# Interface replacements in a minibinder against Rhodospirillales phosphoglycolate phosphatase

The target was phosphoglycolate phosphatase from Rhodospirillales.

Target sequence: MNRVRRAAIFDLDGTLIHSLPDLTVAVNKTLADWDRAALPDTEVGPMVGDGAGTLVTRAFNARGGLPGPDVGPYLQRFLDHYEPHATDLTKPWPGVIETLEYLRSKGLILAICTNKPTKATHDILSALGLDHFFAVVVGGDDAPALKPNPAHINAVLDRLGINHEDAVMVGDSINDVLAAKGAKVPVVVLSFGYSRVPPNELGADLVVDDFTMLKRVIAG

Starting binder sequence: GASPEQKERARELIVELRAEIKPLFKYIEDANEETVEKADRRIARGEYDDGPNGYTREEQEGLERIQEAVQILETKYYEVSQNEALL

In silico complex, binder last:
């Protein structure tokens, strides 16, 4: 990352926040409603990132399959368990707040590109005291397509009025890397997220093990 | 730990999985780029569709195939890591 950037675009789950504990609790409450054994968060983590219906389907498949032909009832039960408690255990990763403060002090514009719905994203950011950092939030319902499709990142760039050459993407999964490459935006991945693809095999421009390293990588 | 036979099988599986990962990864990259370029050109001409996110049915189906392929790719990498742990 040798170019001075004007914007930094972040994924949410597994990048800015450790949301897996609350997702795991809600998954396990849902499984328990149908007498299924709990999953450890190490098994739930790889299920996250492709939408709640997919998460619920994967969780039930790991525990005997969906009880019925339609995911709808099980998805609704999961949402009922999750949404009121989405920030009970969820916290920013260590170093996130200080890093965002530093990047903003250096004049960077900060944005979020997440497959999570935009309203849910704003609610979580508000509850965690992070909402004031971000000029633009594009959730899954506001983009022309979800990551890994680069149209998601292009929607962020369009709203910021910023050329792809002046931005950097920060994420933790193959969805982030593929979206960034397709948008011609450099991508940094964090090694402590939820993807099962080894961080050094994701094809990112750089891998970092500590969120605070982004201060030098992006602004230095 | 793992027997010599289990370790040999694990090495064979890792080779097979990585041979499947490489072309799958390339398919995902190429298909994702093609879908975006097609949709961008169409939308730039003002041909916004009524489908989700303004995409046509064909474009949405392409996105679904890409998402499924990413899930398969992540599963194959998980299997690689499980077999590497036996070595």
């Amino acid at each position: 990352m040798n170019r001075v950037r004007r914007a930094a675009i972040f994924d949410l789950d597994g990048t800015l926040i450790h949301s897996l504990p609350d997702l795991t609790v809600a998954v396990n409450k849902t499984l328990a409603d149908w007498d299924r054994a709990a999953l450890p968060d190490t098994e739930v983590g790889p299920m996250v990132g492709d939408g709640a219906g997919t998460l619920v389907t994967r969780a039930f498949n790991a525990r005997g399959g969906l009880p019925g032909p339609d995911v709808g009832p099980y998805l609704q039960r999961f949402l009922d368990h999750y949404e009121p408690h989405a920030t009970d255990l969820t916290k920013p990763w260590p170093g996130v707040i200080e890093t965002l403060e530093y990047l903003r002090s250096k004049g960077l514009i900060l944005a979020i590109c997440t497959n999570k719905p935009t309203k849910a994203t704003h609610d979580i950011l508000s509850a965690l005291g992070l909402d004031h950092f971000f000029a633009v939030v594009v959730g899954g319902d506001d983009a022309p397509a979800l990551k890994p499709n680069p149209a998601h990142i292009n929607a962020v760039l369009d709203r910021l009025g910023i050329n792809h050459e002046d931005a950097v993407m920060v994420g933790d999964s193959i969805n982030d890397v593929l979206a960034a490459k397709g948008a011609k935006v450099p991508v940094v991945v964090l090694s402590f997220g939820y993807s099962r693809v080894p961080p050094n095999e994701l094809g990112a421009d750089l891998v970092v093990d500590d969120f605070t390293m982004l201060k030098r990588v992006i602004a230095g | 730990g793992a027997s010599p036979e289990q370790k040999e099988r694990a090495r064979e599986l890792i080779v097979e999985l990585r041979a499947e990962i490489k072309p799958l990864f390339k398919y995902i990259e190429d298909a994702n780029e093609e879908t975006v370029e097609k949709a961008d050109r169409r939308i730039a001409r003002g041909e916004y569709d009524d489908g989700p996110n303004g995409y046509t049915r064909e474009e949405q189906e392409g996105l679904e195939r890409i998402q499924e392929a990413v899930q398969i790719l992540e599963t194959k990498y998980y299997e690689v890591s499980q077999n590497e742990a036996l070595l």

All structures and binding outcomes reported here were predicted by computer, and none was measured.

## Helix 2, facing target P148, R58 and I174

The first mutant, carrying Q67S in binder helix 2, was predicted to be a stronger binder than the starting design. Q67 had only grazed target L146, and S67 made no stable contact with the target in this mutant, so new contacts did not account for the gain. One possibility is that the short serine was easier to accommodate beside this stretch of the target than a long, flexible glutamine. The Q67S mutant became the template, the best design so far, on which further replacements were made and against which they were judged.

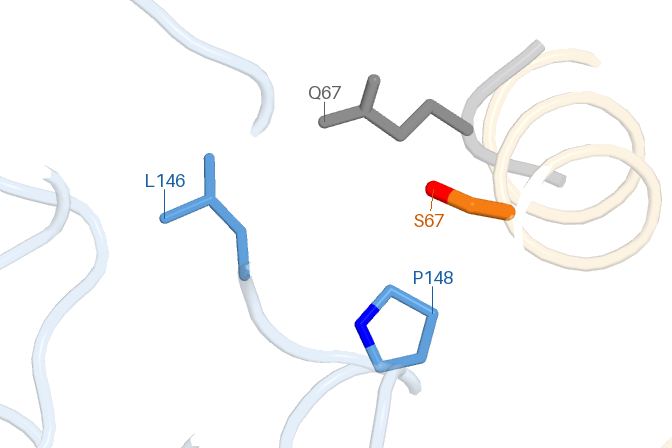
The Q67S replacement near target L146 and P148, with the old side chain in gray, the new one in orange and target residues in blue. In every panel, a dashed line is a polar contact in that particular model; a bond that most other predictions lack is treated as absent in the text.

In the T75D mutant, predicted recognition of the target was essentially unchanged. T75, also in helix 2, had no lasting contact with the target, whereas D75 formed a salt bridge with target R58. The charges were complementary, but an ion pair at the edge of an interface often repays little more than the cost of stripping water from its partners, which may have been the case here. The template kept T75.

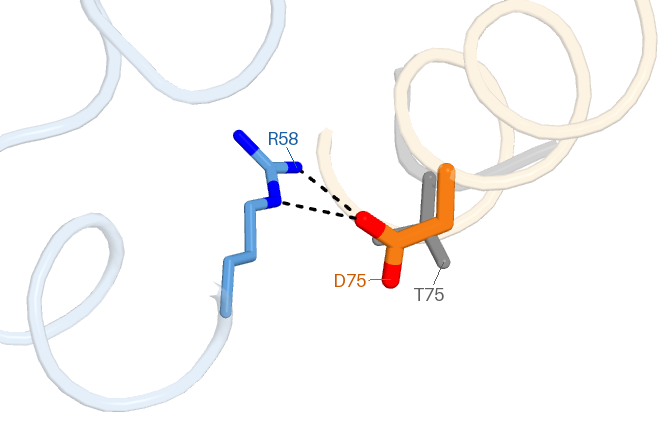
The T75D replacement, shown with target R58.

The L73I mutant was predicted to bind the target far more weakly than the template. L73 in helix 2 had made only glancing contact with target I174, and I73 packed against it, so closer contact accompanied a much poorer result. Isoleucine branches next to the backbone and suits a helix less well than leucine. It may have disturbed the helix or its seating on the target, although the contacts did not explain the size of the loss. L73 was retained.

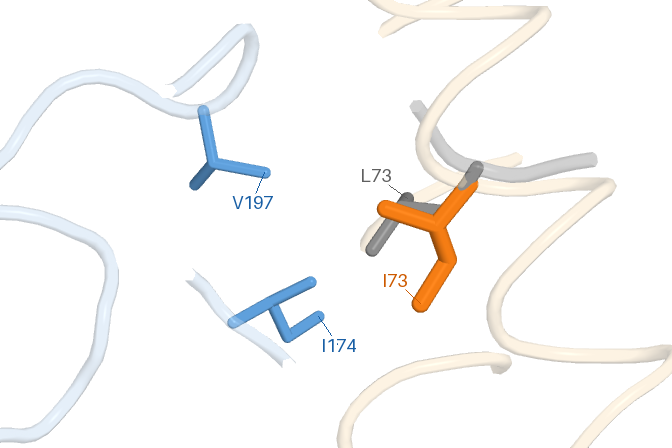
The L73I replacement, shown with target I174 and V197.

## Helix 1 and the loop, facing target L178 and A151

The binder with N32G was a weaker predicted hit than the template. N32 in helix 1 had brushed target L178, which lies in a target helix, and glycine left no persistent contact there. Glycine also makes a helix more flexible, so the loss could have reflected a less stable helix 1 as well as the missing side chain. The replacement was dropped.

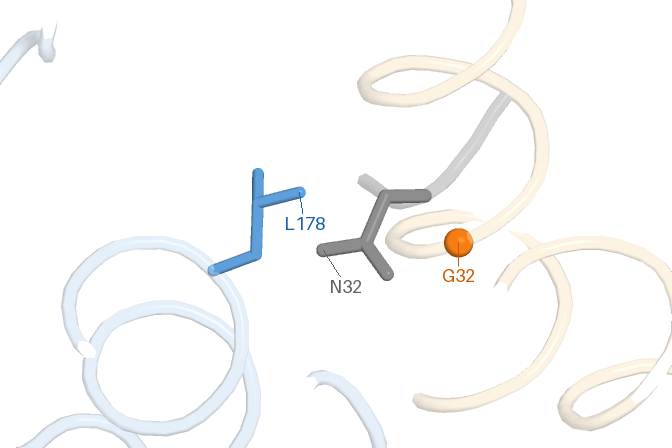
The N32G replacement, shown with target L178.

In the N53Q mutant, modelled recognition of the target stayed at about the template's level. N53, in the loop between the binder's helices, had rested against target A151, while the longer glutamine found no regular partner. Elsewhere, binder N32 gained a hydrogen bond to the backbone of target L178. The loss and the gain may have offset each other, and the template kept N53.

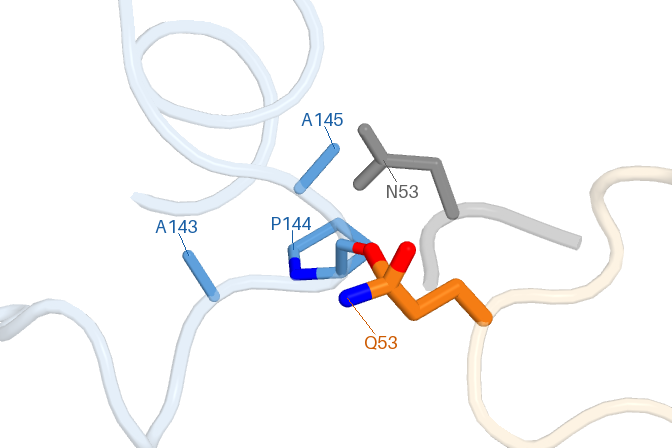
The N53Q replacement near target A143, P144 and A145, with the old binder superimposed on the new pose.

## The hydrophobic surface at target I174 and L178

Overall, the L73M mutant was predicted to bind more weakly than the template. Methionine packed against target I174, which leucine had scarcely reached. Since methionine is unbranched, branching near the backbone could not explain both losses at this position. Both replacements increased contact with I174 and both fared worse, suggesting that the shape of leucine fitted this site and that pressing harder on the target from here was unhelpful. L73 again stayed.

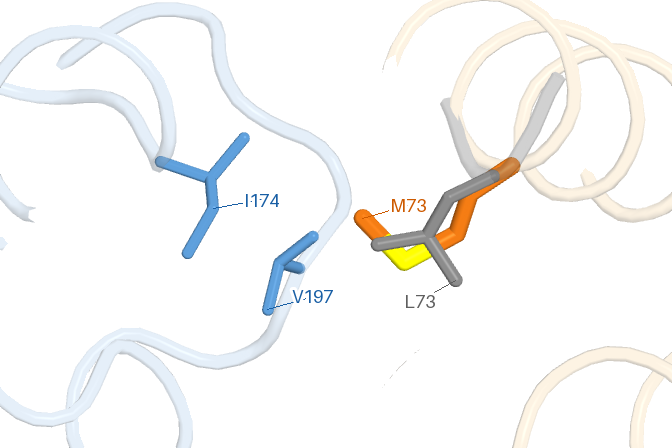
The L73M replacement, shown with target I174 and V197.

The binder with E29N was a stronger predicted hit than the template. E29 in helix 1 had made no consistent contact with the target. N29 lightly touched target L178, and binder N32, about a turn along the helix, now packed against the same leucine. Exchanging a charged side chain for a shorter, neutral one may have let this part of helix 1 settle against the hydrophobic surface. E29N joined Q67S in the template.

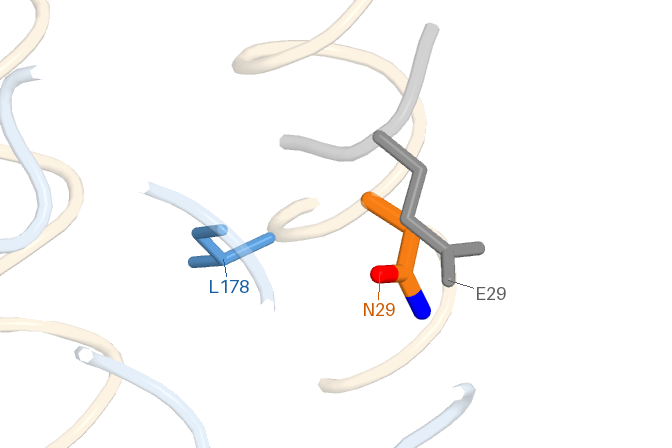
The E29N replacement, shown with target L178.

## Helix 2, facing target N149 and P150

In the L63F mutant, predicted recognition of the target was better. L63 in helix 2 had only skimmed target N149 and P150, whereas F63 packed against both. An aromatic ring reaches farther than leucine and offers a flat face that associates well with proline, a plausible source of the gain.

Contacts also shifted elsewhere. Binder N32 gained a hydrogen bond to the backbone of target L178, and binder N53 packed against target N154. Binder Q71 lost its hydrogen bond and packing with target R58, while binder E74 lost its hydrogen bond to target S195 and came close to the like-charged target D50. The net improvement suggested that these lost contacts were dispensable. L63F was carried forward.

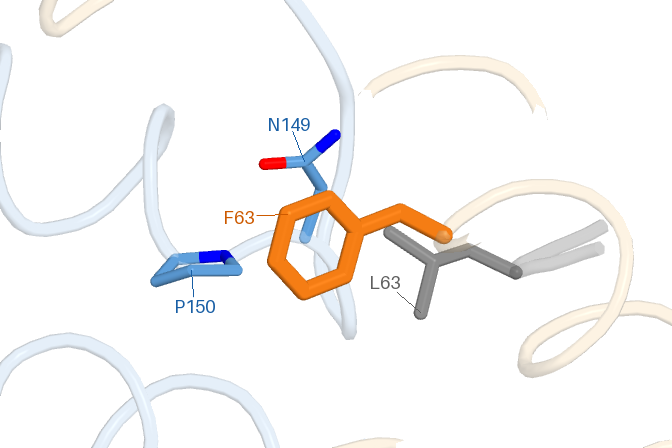
The L63F replacement, shown with target N149 and P150.

## Helix 1, facing target I174, L178 and V197

All told, the F25E mutant was expected to bind the target more weakly than the template. F25 in helix 1 had lain against target I174 and V197. Glutamate gave up this packing and placed a negative charge near target E201. Binder E74 also lost its packing against target I174, and binder Y77 its hydrogen bond to target E201.

Other changes did not make up the difference: binder Q71 again met target R58, binder L73 packed against target V197, and binder E74 left target D50 and recovered its hydrogen bond to target S195. Loss of hydrophobic cover, together with charge repulsion, was the likely cause. F25 was retained.

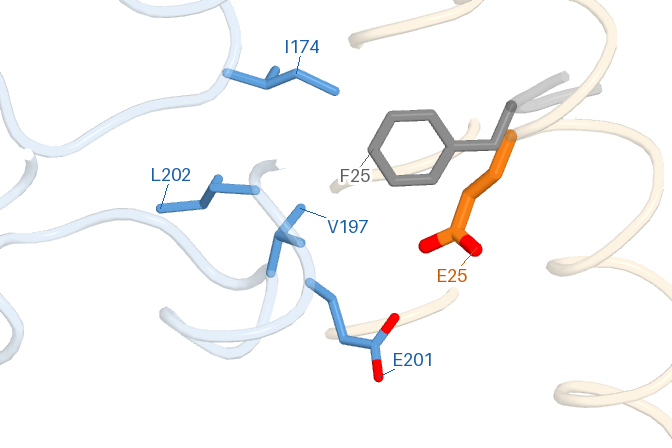
The F25E replacement, shown with target I174, V197, E201 and L202.

The binder with N32V was predicted to be comparable to the template. N32 had both packed against target L178 and hydrogen-bonded to its backbone, and valine preserved only the packing. Binder F25 gained contact with target L202, while binder V70 lost contact with target I174. Taken with the earlier glycine mutant, this suggested that having a side chain against L178 mattered more than the hydrogen bond. The template kept N32.

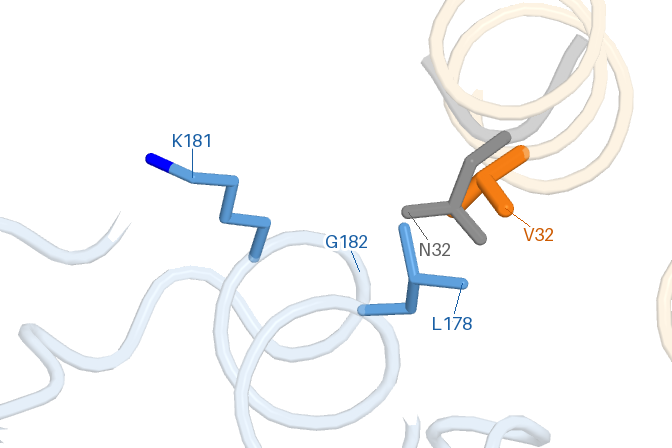
The N32V replacement, shown with target L178, K181 and G182.

In the I28E mutant, predicted recognition of the target was far poorer. I28 in helix 1 had packed against target L178. The mutant could not be placed reliably on the target, so its contacts could not be assigned. A carboxylate held against a leucine would lose hydration without gaining a polar partner, which probably made the template's binding mode unfavorable. I28 was retained.

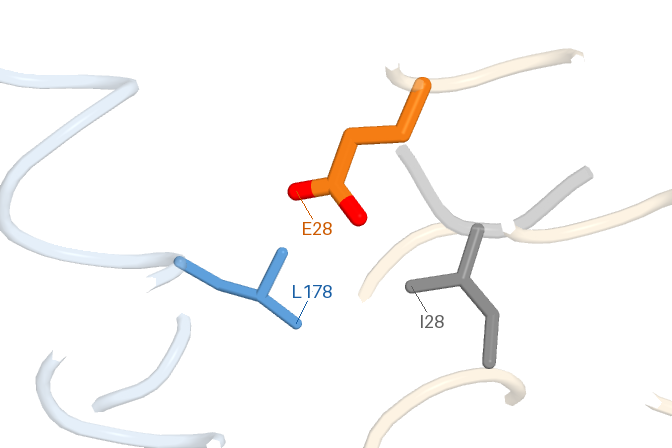
The I28E replacement near target L178, with the mutant superimposed on the earlier design's pose.

## Helix 2 and the loop, around target N149

The Q60N mutant was computed to bind the target more strongly than the template. Both Q60 and N60, in helix 2, hydrogen-bonded to target N149, so the interaction survived on a side chain shorter by one methylene group. The differences lay mainly in the neighboring binder loop. Y55 gained packing against target A151 and a hydrogen bond to target N154, N53 exchanged target N154 for target P144, and P52 left P144. Farther away, binder Y78 lost its packing against target R196. The shorter amide may have drawn the loop into a better fit, and Q60N entered the template.

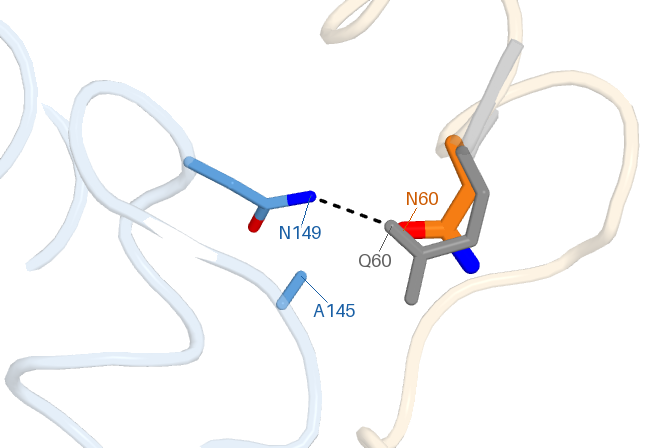
The Q60N replacement, shown with target A145 and N149.

## Charged positions along helix 1

The binder with R18K was a predicted hit of about the same strength as the template. R18 had formed a salt bridge with target E201 in the starting design, but in the current template it made only marginal contact. K18 kept the positive charge and had no sustained contact with the target. There was apparently little left to lose at this position, and R18 stayed.

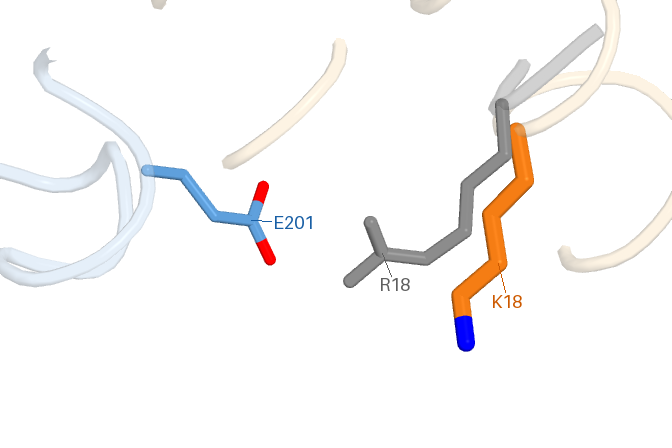
The R18K replacement, shown with target E201.

In the R41E mutant, computed recognition of the target was intact, with no clear gain. Neither arginine nor glutamate engaged the target in a stable way. Tolerance of a full charge reversal was consistent with a position outside the interface. The replacement was not adopted.

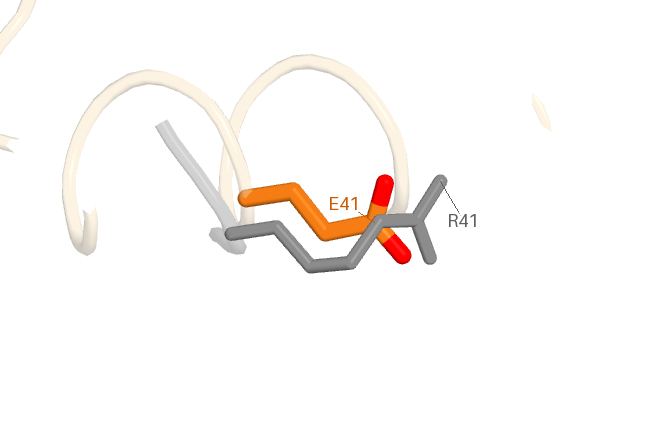
The R41E replacement, with no target residue close enough to be drawn.

## Aromatic side chains facing target P150 and I174

The F63L mutant, which restored the original leucine, was predicted to bind far more weakly than the template. F63 had packed against target N149 and P150, and without the ring no dependable bound arrangement emerged. The direction agreed with the earlier L63F result, but the effect was larger. Because Q60N was the only replacement adopted in between, the arrangement around N60 may have depended on support from F63. Phenylalanine was retained.

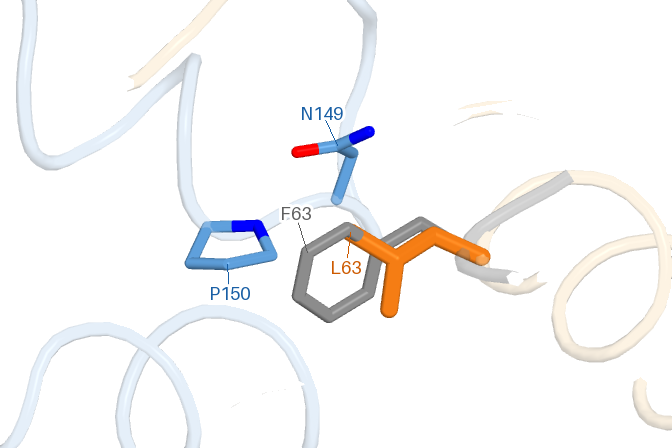
The F63L replacement, shown with target N149 and P150.

The binder with F25W was modelled as comparable to the template. F25 had packed against target I174, V197 and E201, whereas tryptophan kept I174 and exchanged the others for target L202. Binder R18 regained its salt bridge with target E201, and binder N32 lost its packing against target L178. In contrast to glutamate, a larger aromatic side chain appeared to cover this surface adequately, though with no net benefit. The template kept F25.

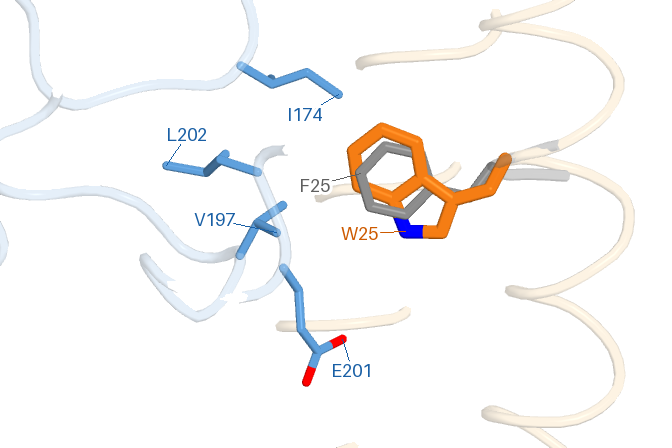
The F25W replacement, shown with target I174, V197, E201 and L202.

## The complete interface

The best design carried E29N, Q60N, L63F and Q67S. It was predicted to bind far more strongly than the starting design, and its interface was modelled with confidence.

Final binder sequence: GASPEQKERARELIVELRAEIKPLFKYINDANEETVEKADRRIARGEYDDGPNGYTREENEGFERISEAVQILETKYYEVSQNEALL

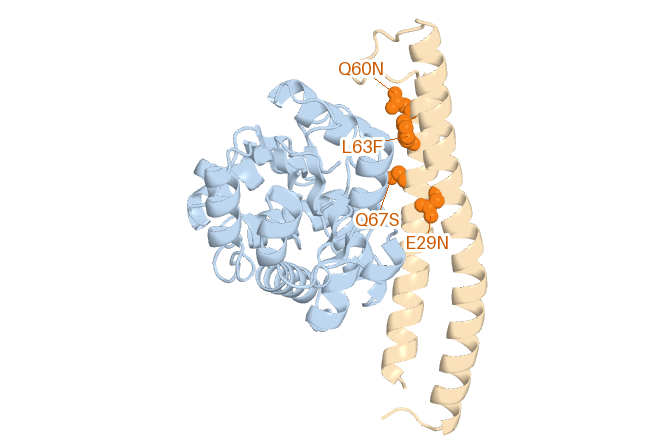
The whole final complex, with the target in pale blue, the binder in pale orange and the side chains that differ from the start as orange spheres.

The predictions favored hydrophobic cover over target I174, L178 and V197. On binder helix 1, this meant isoleucine at position 28 and an aromatic ring, phenylalanine or tryptophan, at position 25. Position 32 accepted either asparagine or valine against target L178, and neutral asparagine was preferred to glutamate at position 29. On helix 2, leucine was the best residue tried at position 73, even though the alternatives made closer contact.

Around target P148 to N154, the predictions favored phenylalanine at binder position 63, against N149 and P150, with short polar side chains on either side. N60 hydrogen-bonded to target N149, S67 rested against target P148 in the final complex, and binder loop residues N53 and Y55 covered the adjoining surface. Other final contacts were never tested by replacement, including binder V70 against target I174, binder Y77 along target R196 to P198, and salt bridges from binder D40 and E74 to target K184 and R196, respectively.

The predictions disfavored glutamate at binder position 25 and especially 28, glycine at 32, methionine and especially isoleucine at 73, and a return to leucine at 63. Replacements involving charged residues at positions 18, 41 and 75 made little difference. In the models, this target rewarded well-fitted nonpolar and aromatic packing, flanked by compact neutral side chains, more than an added salt bridge at the rim.